Designing a nanobody against a thioredoxin domain-containing protein

The target is a thioredoxin domain-containing protein from unclassified Betaproteobacteria: MASASPLVTEGLVAFVKRACPTCTLIEKQMQAVARRVPQFRVVSQDDPRFPAAIDGVVDDRELDHSWRNAIEFTPTLIRFEAGREVERVVGWDRDAWRRLTGIAELGEGLRPLQPG

The starting nanobody, numbered sequentially along its chain, is: QVQLVESGGGSAQPGGSLRLSCAVSGSLSNIVYVGWFRQAPGKQRELVARIRAGDDETNYADSVKGRFTISRDNGWNTVYLQSNSLKPEDSAVYYCNVEKLVGSATLIRMYWGQGTQVTVSS

Structure prediction before any mutation:
Amino acid sequence: MASASPLVTEGLVAFVKRACPTCTLIEKQMQAVARRVPQFRVVSQDDPRFPAAIDGVVDDRELDHSWRNAIEFTPTLIRFEAGREVERVVGWDRDAWRRLTGIAELGEGLRPLQPG
Amino acid sequence: QVQLVESGGGSAQPGGSLRLSCAVSGSLSNIVYVGWFRQAPGKQRELVARIRAGDDETNYADSVKGRFTISRDNGWNTVYLQSNSLKPEDSAVYYCNVEKLVGSATLIRMYWGQGTQVTVSS
């Protein structure tokens, strides 16, 4: 019986791990997204204090949220609309993150792609 | 690229023991964590035990400390969970989990086995 609600009904969810080099590479970018995108949640698989300076990071050390969303890689960014996933991006893809977040300057100065 | 096959589950009486095994095959380079998780019907998946690959540091859920022991062989080909002093609340499907670096060591990928059932009679 699935009564599990999505973490957001509209917006973005990032699944991350402090142990993941790409996740640490983009920590400041996630902080920028959190400041500017109201429905952005971060789910941390190994350290609920990572990323720093983001309120409401979901503690997923039990990997239950990750399992329910079929997460195979970190980082993974998912867009939800009407409670349903409509798109996901694995790894750092600057153009995709800019498109999904609506932040045209996101990741300026970072390499444009660090795929999984 | 990594396959995980659990075995050793089954039925036990309270106070009994089971030894779970996870056969790990495929690419074994750059392992970061191996572990055991469990999930009872209608419940959240929960960590039971894990090993950090760099220093073999172990971590256990409070509910199993002193009763369960995680271990591995030298080559990471097999991960074990020795489950002693079993209680009915230990009944669950037990899953092996491996996390490793991929993508030229820049991403973490996780792998799950299909699980093995442990049933402890009440």

Every structure and every change in binding described here is a computed prediction, not a measurement.

Problem: Is binding to the target diminished in the L107S/I108V mutant?

Solution: Yes, predicted binding falls far below that of the starting design, our reference. In the binder's CDR3 loop, L107 rests against target T22, P115 and G116, while I108 meets target K17, A19 and C20. The mutant has no reliable placement, and the two edits' effects cannot be separated.

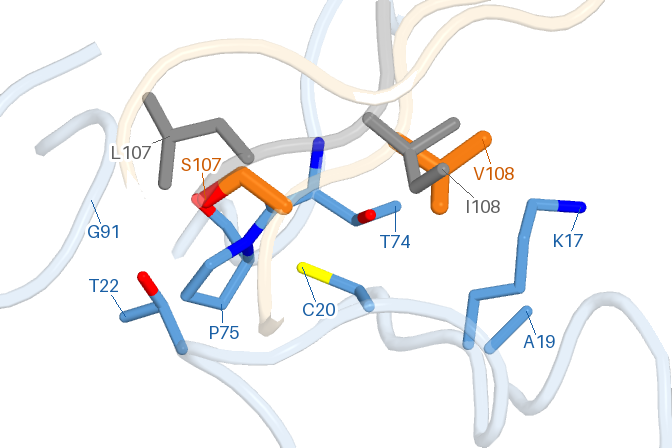
L107S/I108V overlaid on the reference pose near target K17, C20 and T22, with old side chains gray, new ones orange and target residues blue. Each close-up shows one of several predicted models, with close polar atoms joined by dashes; the text counts only contacts that most of the models share.

Problem: Can I order L107R without worrying about losing binding?

Solution: No, binding is predicted to drop sharply. The binder adopts a different pose, where R107 forms a salt bridge with target E87 and lies against A96 and the like-charged R99. Leucine's original site probably accommodates a long, charged side chain poorly.

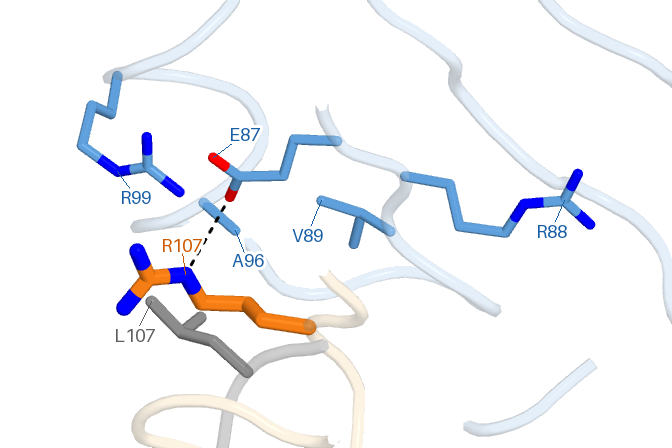
L107R near target E87, A96 and R99, with the reference overlaid on the mutant's pose.

Problem: Estimate whether N30G/L107I improves, impairs, or maintains binding.

Solution: It likely impairs binding severely, by prediction. Binder N30, in CDR1, has no stable contact to lose, and isoleucine keeps position 107 hydrophobic, yet the mutant finds no dependable pose. The contacts do not explain this.

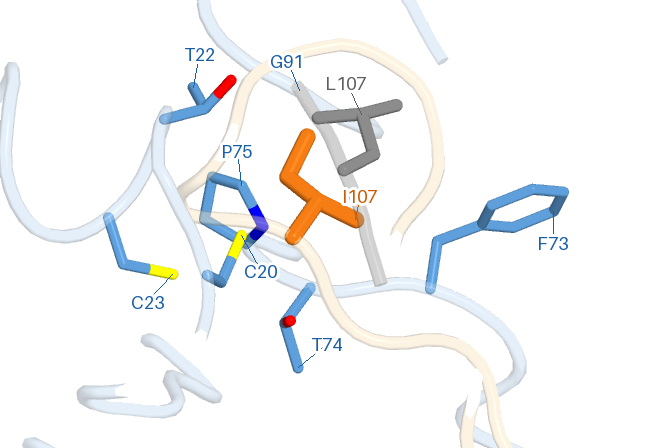
L107I overlaid on the reference pose near target T22, F73 and T74.

Problem: Does R109I/M110V diminish binding?

Solution: Yes, predicted binding is greatly diminished, and the pose is uncertain. Binder R109 normally forms a salt bridge with target E72 and leans on F73, while binder M110 touches target L63 and pairs backbones with E72. Losing the charge, methionine's reach, or both could be responsible.

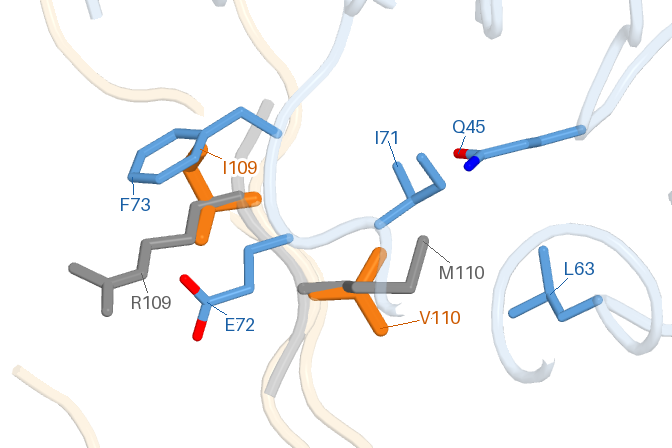
R109I/M110V overlaid on the reference pose near target L63, E72 and F73.

Problem: Can I order M110E and expect to keep binding?

Solution: No, expect a large loss, with no clear placement on the target. Glutamate would put a negative charge where methionine meets the target's hydrophobic L63 and acidic E72, plausibly a poor match for both.

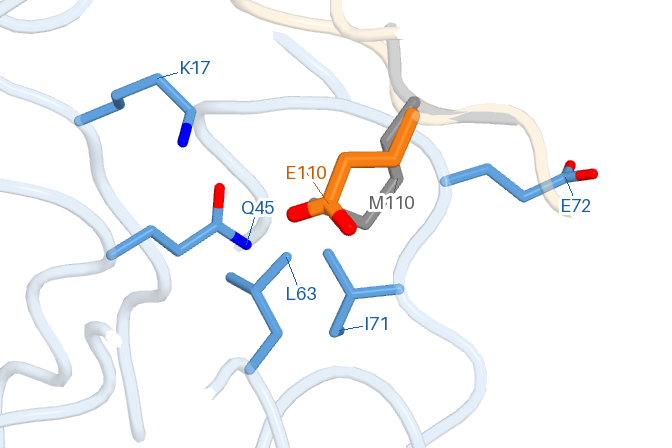
M110E overlaid on the reference pose near target L63 and E72.

Problem: Does I108L improve, impair, or maintain binding?

Solution: It is predicted to impair binding greatly. Leucine retains the contacts with target K17, A19 and C20 and the backbone hydrogen bond to T74. However, binder L107 trades target T22 and P115 for F73, suggesting that moving the side-chain branch at 108 disturbs its neighbor.

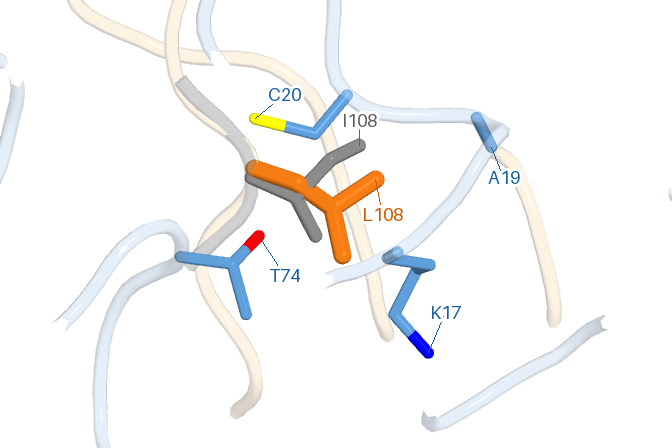
I108L beside target K17, A19, C20 and T74.

Problem: Is binding diminished in the L101D/V102I mutant?

Solution: Yes, the modelled loss is large, and no convincing pose emerges. In the reference, binder L101 sits against target P21, and binder V102 against target F73. Either a charge beside the proline or extra bulk beside the aromatic ring might spoil this nonpolar packing.

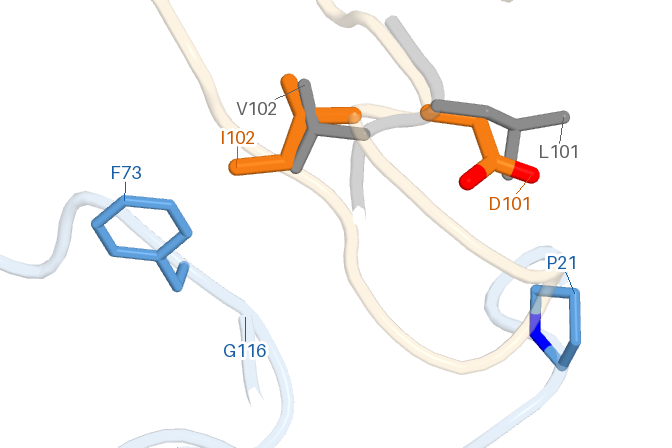
L101D/V102I overlaid on the reference pose near target P21 and F73.

Problem: Can I order G103D/I108L without risking binding?

Solution: No, predicted binding drops steeply and the placement is unresolved. Binder G103 only grazes target P115 and G116, and aspartate adds charge while restricting the backbone. I108L, beside target C20, is already costly alone, so the aspartate's share is unknown.

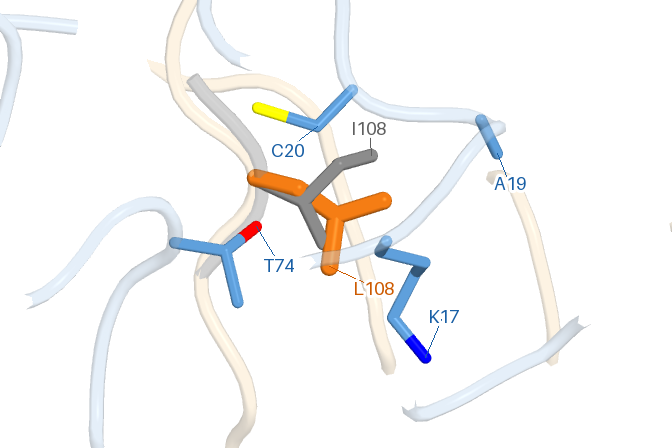
I108L with target K17, A19, C20 and T74.

Problem: Estimate the effect of E99G/I108D on binding.

Solution: A severe impairment is predicted, with no trustworthy pose. E99G removes the binder's salt bridge to target K17, and I108D puts a carboxylate where a hydrocarbon fits against target K17, A19 and C20. Either could contribute.

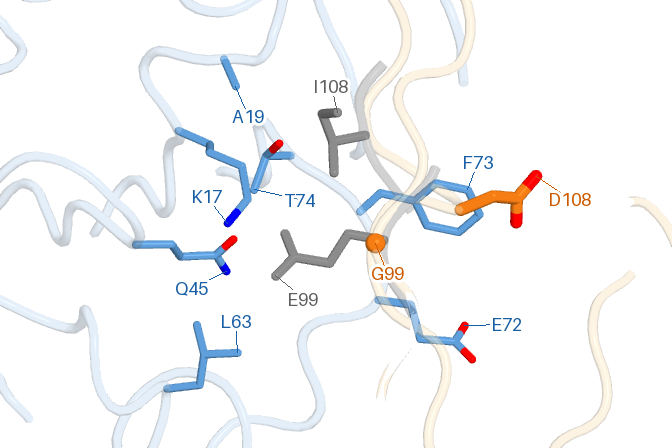
E99G/I108D overlaid on the reference pose near target K17, A19 and T74.

Problem: Is binding diminished by L107Q?

Solution: Yes, computed binding is much weaker and the pose is in doubt. Glutamine is uncharged but polar, so the site by target T22, P115 and G116 appears to prefer a hydrophobic side chain.

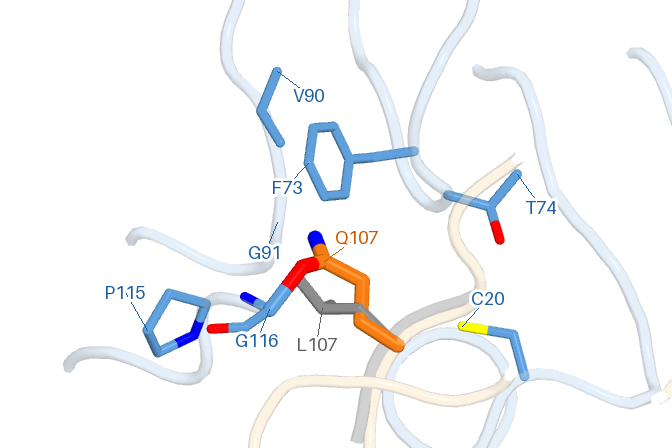
L107Q near target F73, P115 and G116.

Problem: Can I order A105P without worrying about binding?

Solution: No, binding is expected to drop. Binder position 105 only brushes target P21 with either residue, so the contacts offer no explanation. Proline may constrain the loop unfavorably.

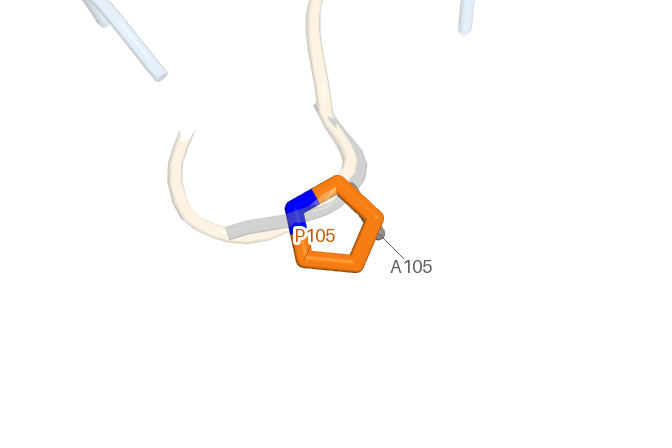
A105P, with no target residue near enough to draw.

Problem: Estimate whether A105G/M110V improves, impairs, or maintains binding.

Solution: It impairs predicted binding heavily. Neither new residue keeps a stable hold on the target: binder position 105 loses its light touch on P21, and position 110 loses L63 and its backbone pairing with E72. A looser loop or the shorter, branched valine may be the cause.

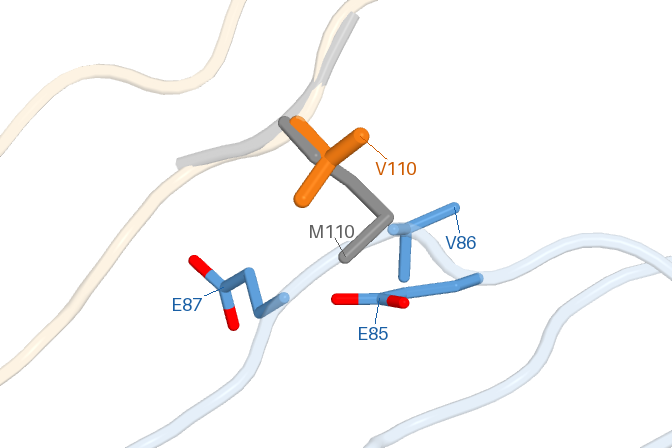
M110V near target E85, V86 and E87, with the reference overlaid on the mutant's pose.

Problem: Is binding diminished in the L101I/M110Q mutant?

Solution: Yes, predicted binding is diminished. Binder I101 still meets target P21. Binder Q110 keeps the backbone bond to target E72 and hydrogen-bonds to Q45, but gives up methionine's packing against L63 and E72. Elsewhere, binder Y33 gains target A19 and D46, binder R45 and L47 lose their hydrogen bonds to target D64 and E62, and binder L107 leaves target T22. The losses apparently outweigh the gains.

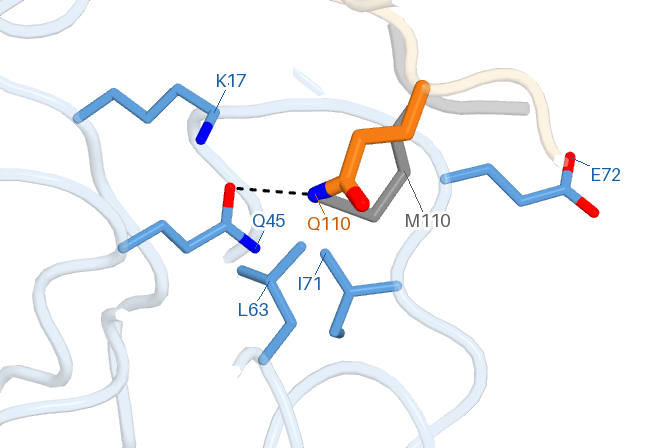
M110Q beside target Q45, L63 and E72.

Problem: Can I order I108V without worrying about losing binding?

Solution: Yes, binding is predicted to improve. Valine gives up target A19 but keeps K17, C20 and the backbone bond to T74, while binder Y33 now touches and hydrogen-bonds to target D46. Unlike leucine, valine preserves isoleucine's branch next to the backbone, and its smaller size may let the binder settle better. This mutant becomes the reference.

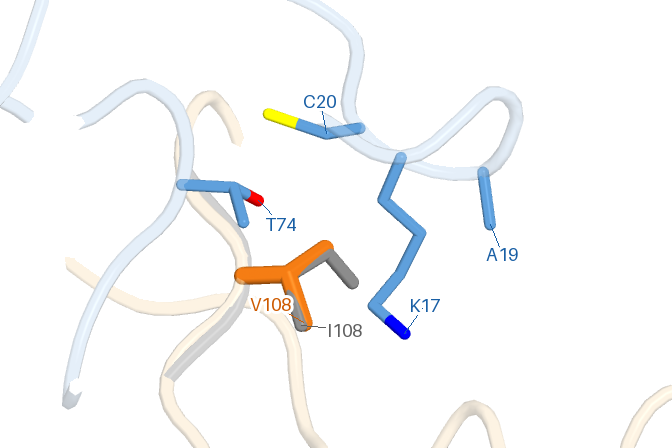
I108V beside target K17, A19, C20 and T74.

Problem: Does adding A105I improve, impair, or maintain binding?

Solution: It is expected to impair binding. Like alanine, isoleucine merely skims target P21, so the added bulk buys no packing. The contacts leave the loss itself unexplained.

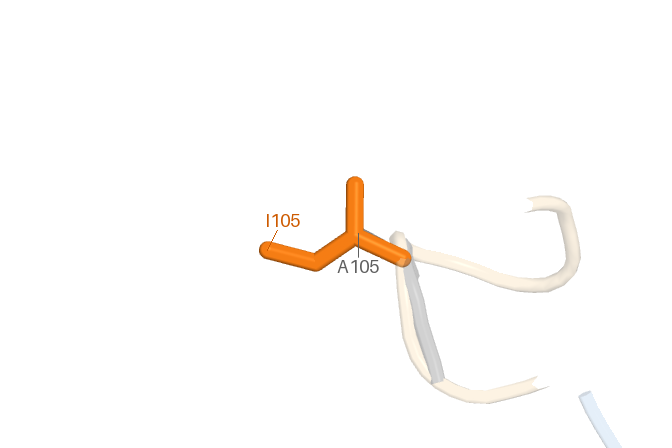
A105I, with no target residue within drawing range.

Problem: Is binding diminished by S29F/S104H?

Solution: No, predicted binding is enhanced. Binder position 29 has no lasting target contact before or after, and position 104 stays at the fringe of target G116. The contacts neither explain the gain nor single out an edit. Both edits join I108V in the reference.

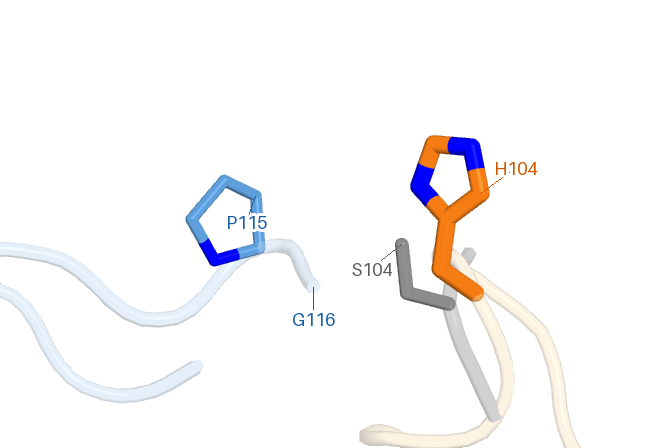
S104H near target P115 and G116.

Problem: Can I order L107I on this reference without risking binding?

Solution: Yes, modelled binding improves. In this background, binder L107 touches only target T22, whereas isoleucine nestles against T22, F73, T74 and P115, suggesting a better hydrophobic fit. The earlier N30G/L107I loss may therefore reflect N30G or the different background. L107I is carried forward.

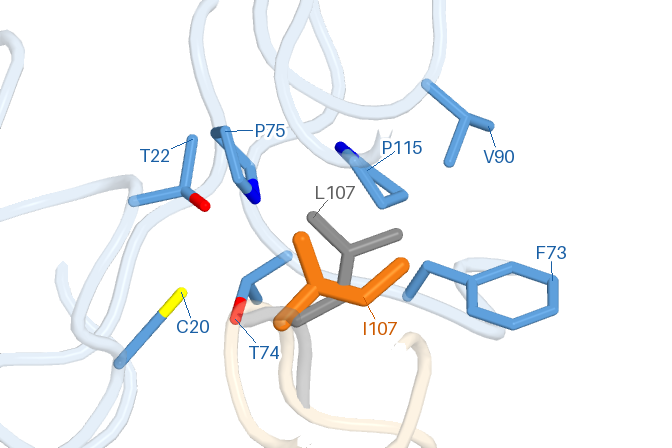
L107I among target T22, F73, T74 and P115.

Problem: Estimate whether Y33K/R109W improves, impairs, or maintains binding.

Solution: A major impairment is predicted, without a settled pose. Binder Y33 lies against target K17, A19 and D46, hydrogen-bonding to D46, and binder R109 rests on target F73. Lysine may be repelled by target K17, or tryptophan may crowd F73.

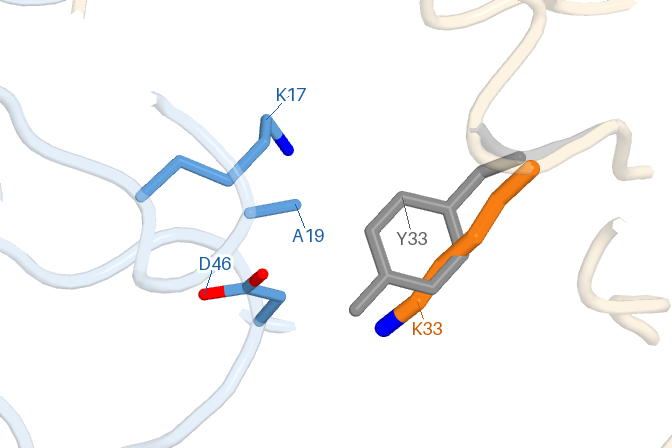
Y33K overlaid on the reference pose near target K17, A19 and D46.

Problem: Is binding diminished in the Y33Q mutant?

Solution: Yes, computed binding is greatly diminished. Glutamine sustains none of tyrosine's contacts with target K17, A19 and D46, and binder L47 loses its packing against target E62. Glutamine can form hydrogen bonds too, so tyrosine's ring and reach probably matter.

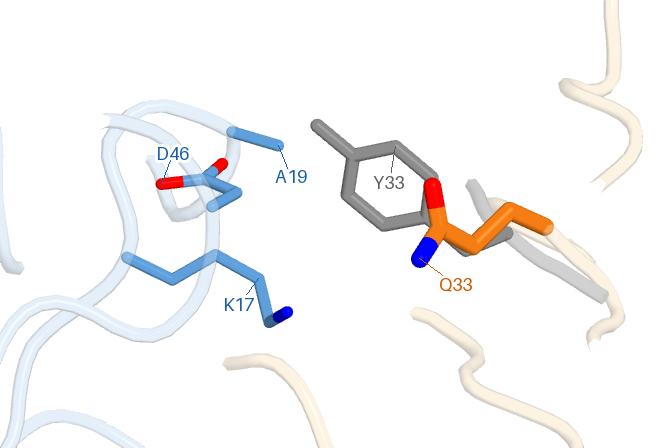
Y33Q near target K17, A19 and D46.

The best design carries S29F/S104H/L107I/I108V, has a confidently modelled interface, and is predicted to bind far better than the start: QVQLVESGGGSAQPGGSLRLSCAVSGSLFNIVYVGWFRQAPGKQRELVARIRAGDDETNYADSVKGRFTISRDNGWNTVYLQSNSLKPEDSAVYYCNVEKLVGHATIVRMYWGQGTQVTVSS

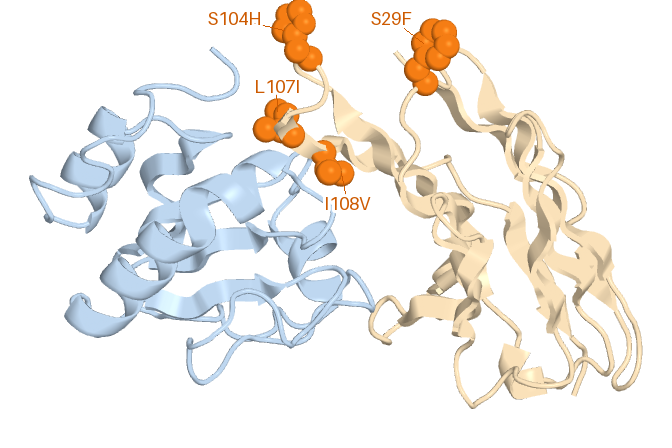
The whole final complex, with the target pale blue, the binder pale orange and the S29F/S104H/L107I/I108V side chains as orange spheres.

The predictions favor a binder whose CDR3 pairs its backbone with the target's, through binder positions 106, 108 and 110 to target T22, T74 and E72 respectively. Along this stretch, they favor hydrophobic side chains of particular shapes: isoleucine at 107 against target T22 and F73, valine at 108 against target K17 and C20, and methionine at 110 against target L63. In CDR1, they favor tyrosine at 33, reaching target D46. Binder F29 and H104 are favored as a pair, for reasons the contacts do not reveal.

The favored binder also keeps E99 paired with target K17, and L101, V102 and R109 against the target's P21 or F73, although none of these is edited alone. Its framework residues F37, Q39, Q44, R45, L47 and W112, all untested, cover target E62, L63, D64 and W67. The predictions advise against polar or charged residues at binder position 107, leucine at 108, glutamate at 110, proline or isoleucine at 105, and giving up the tyrosine at 33.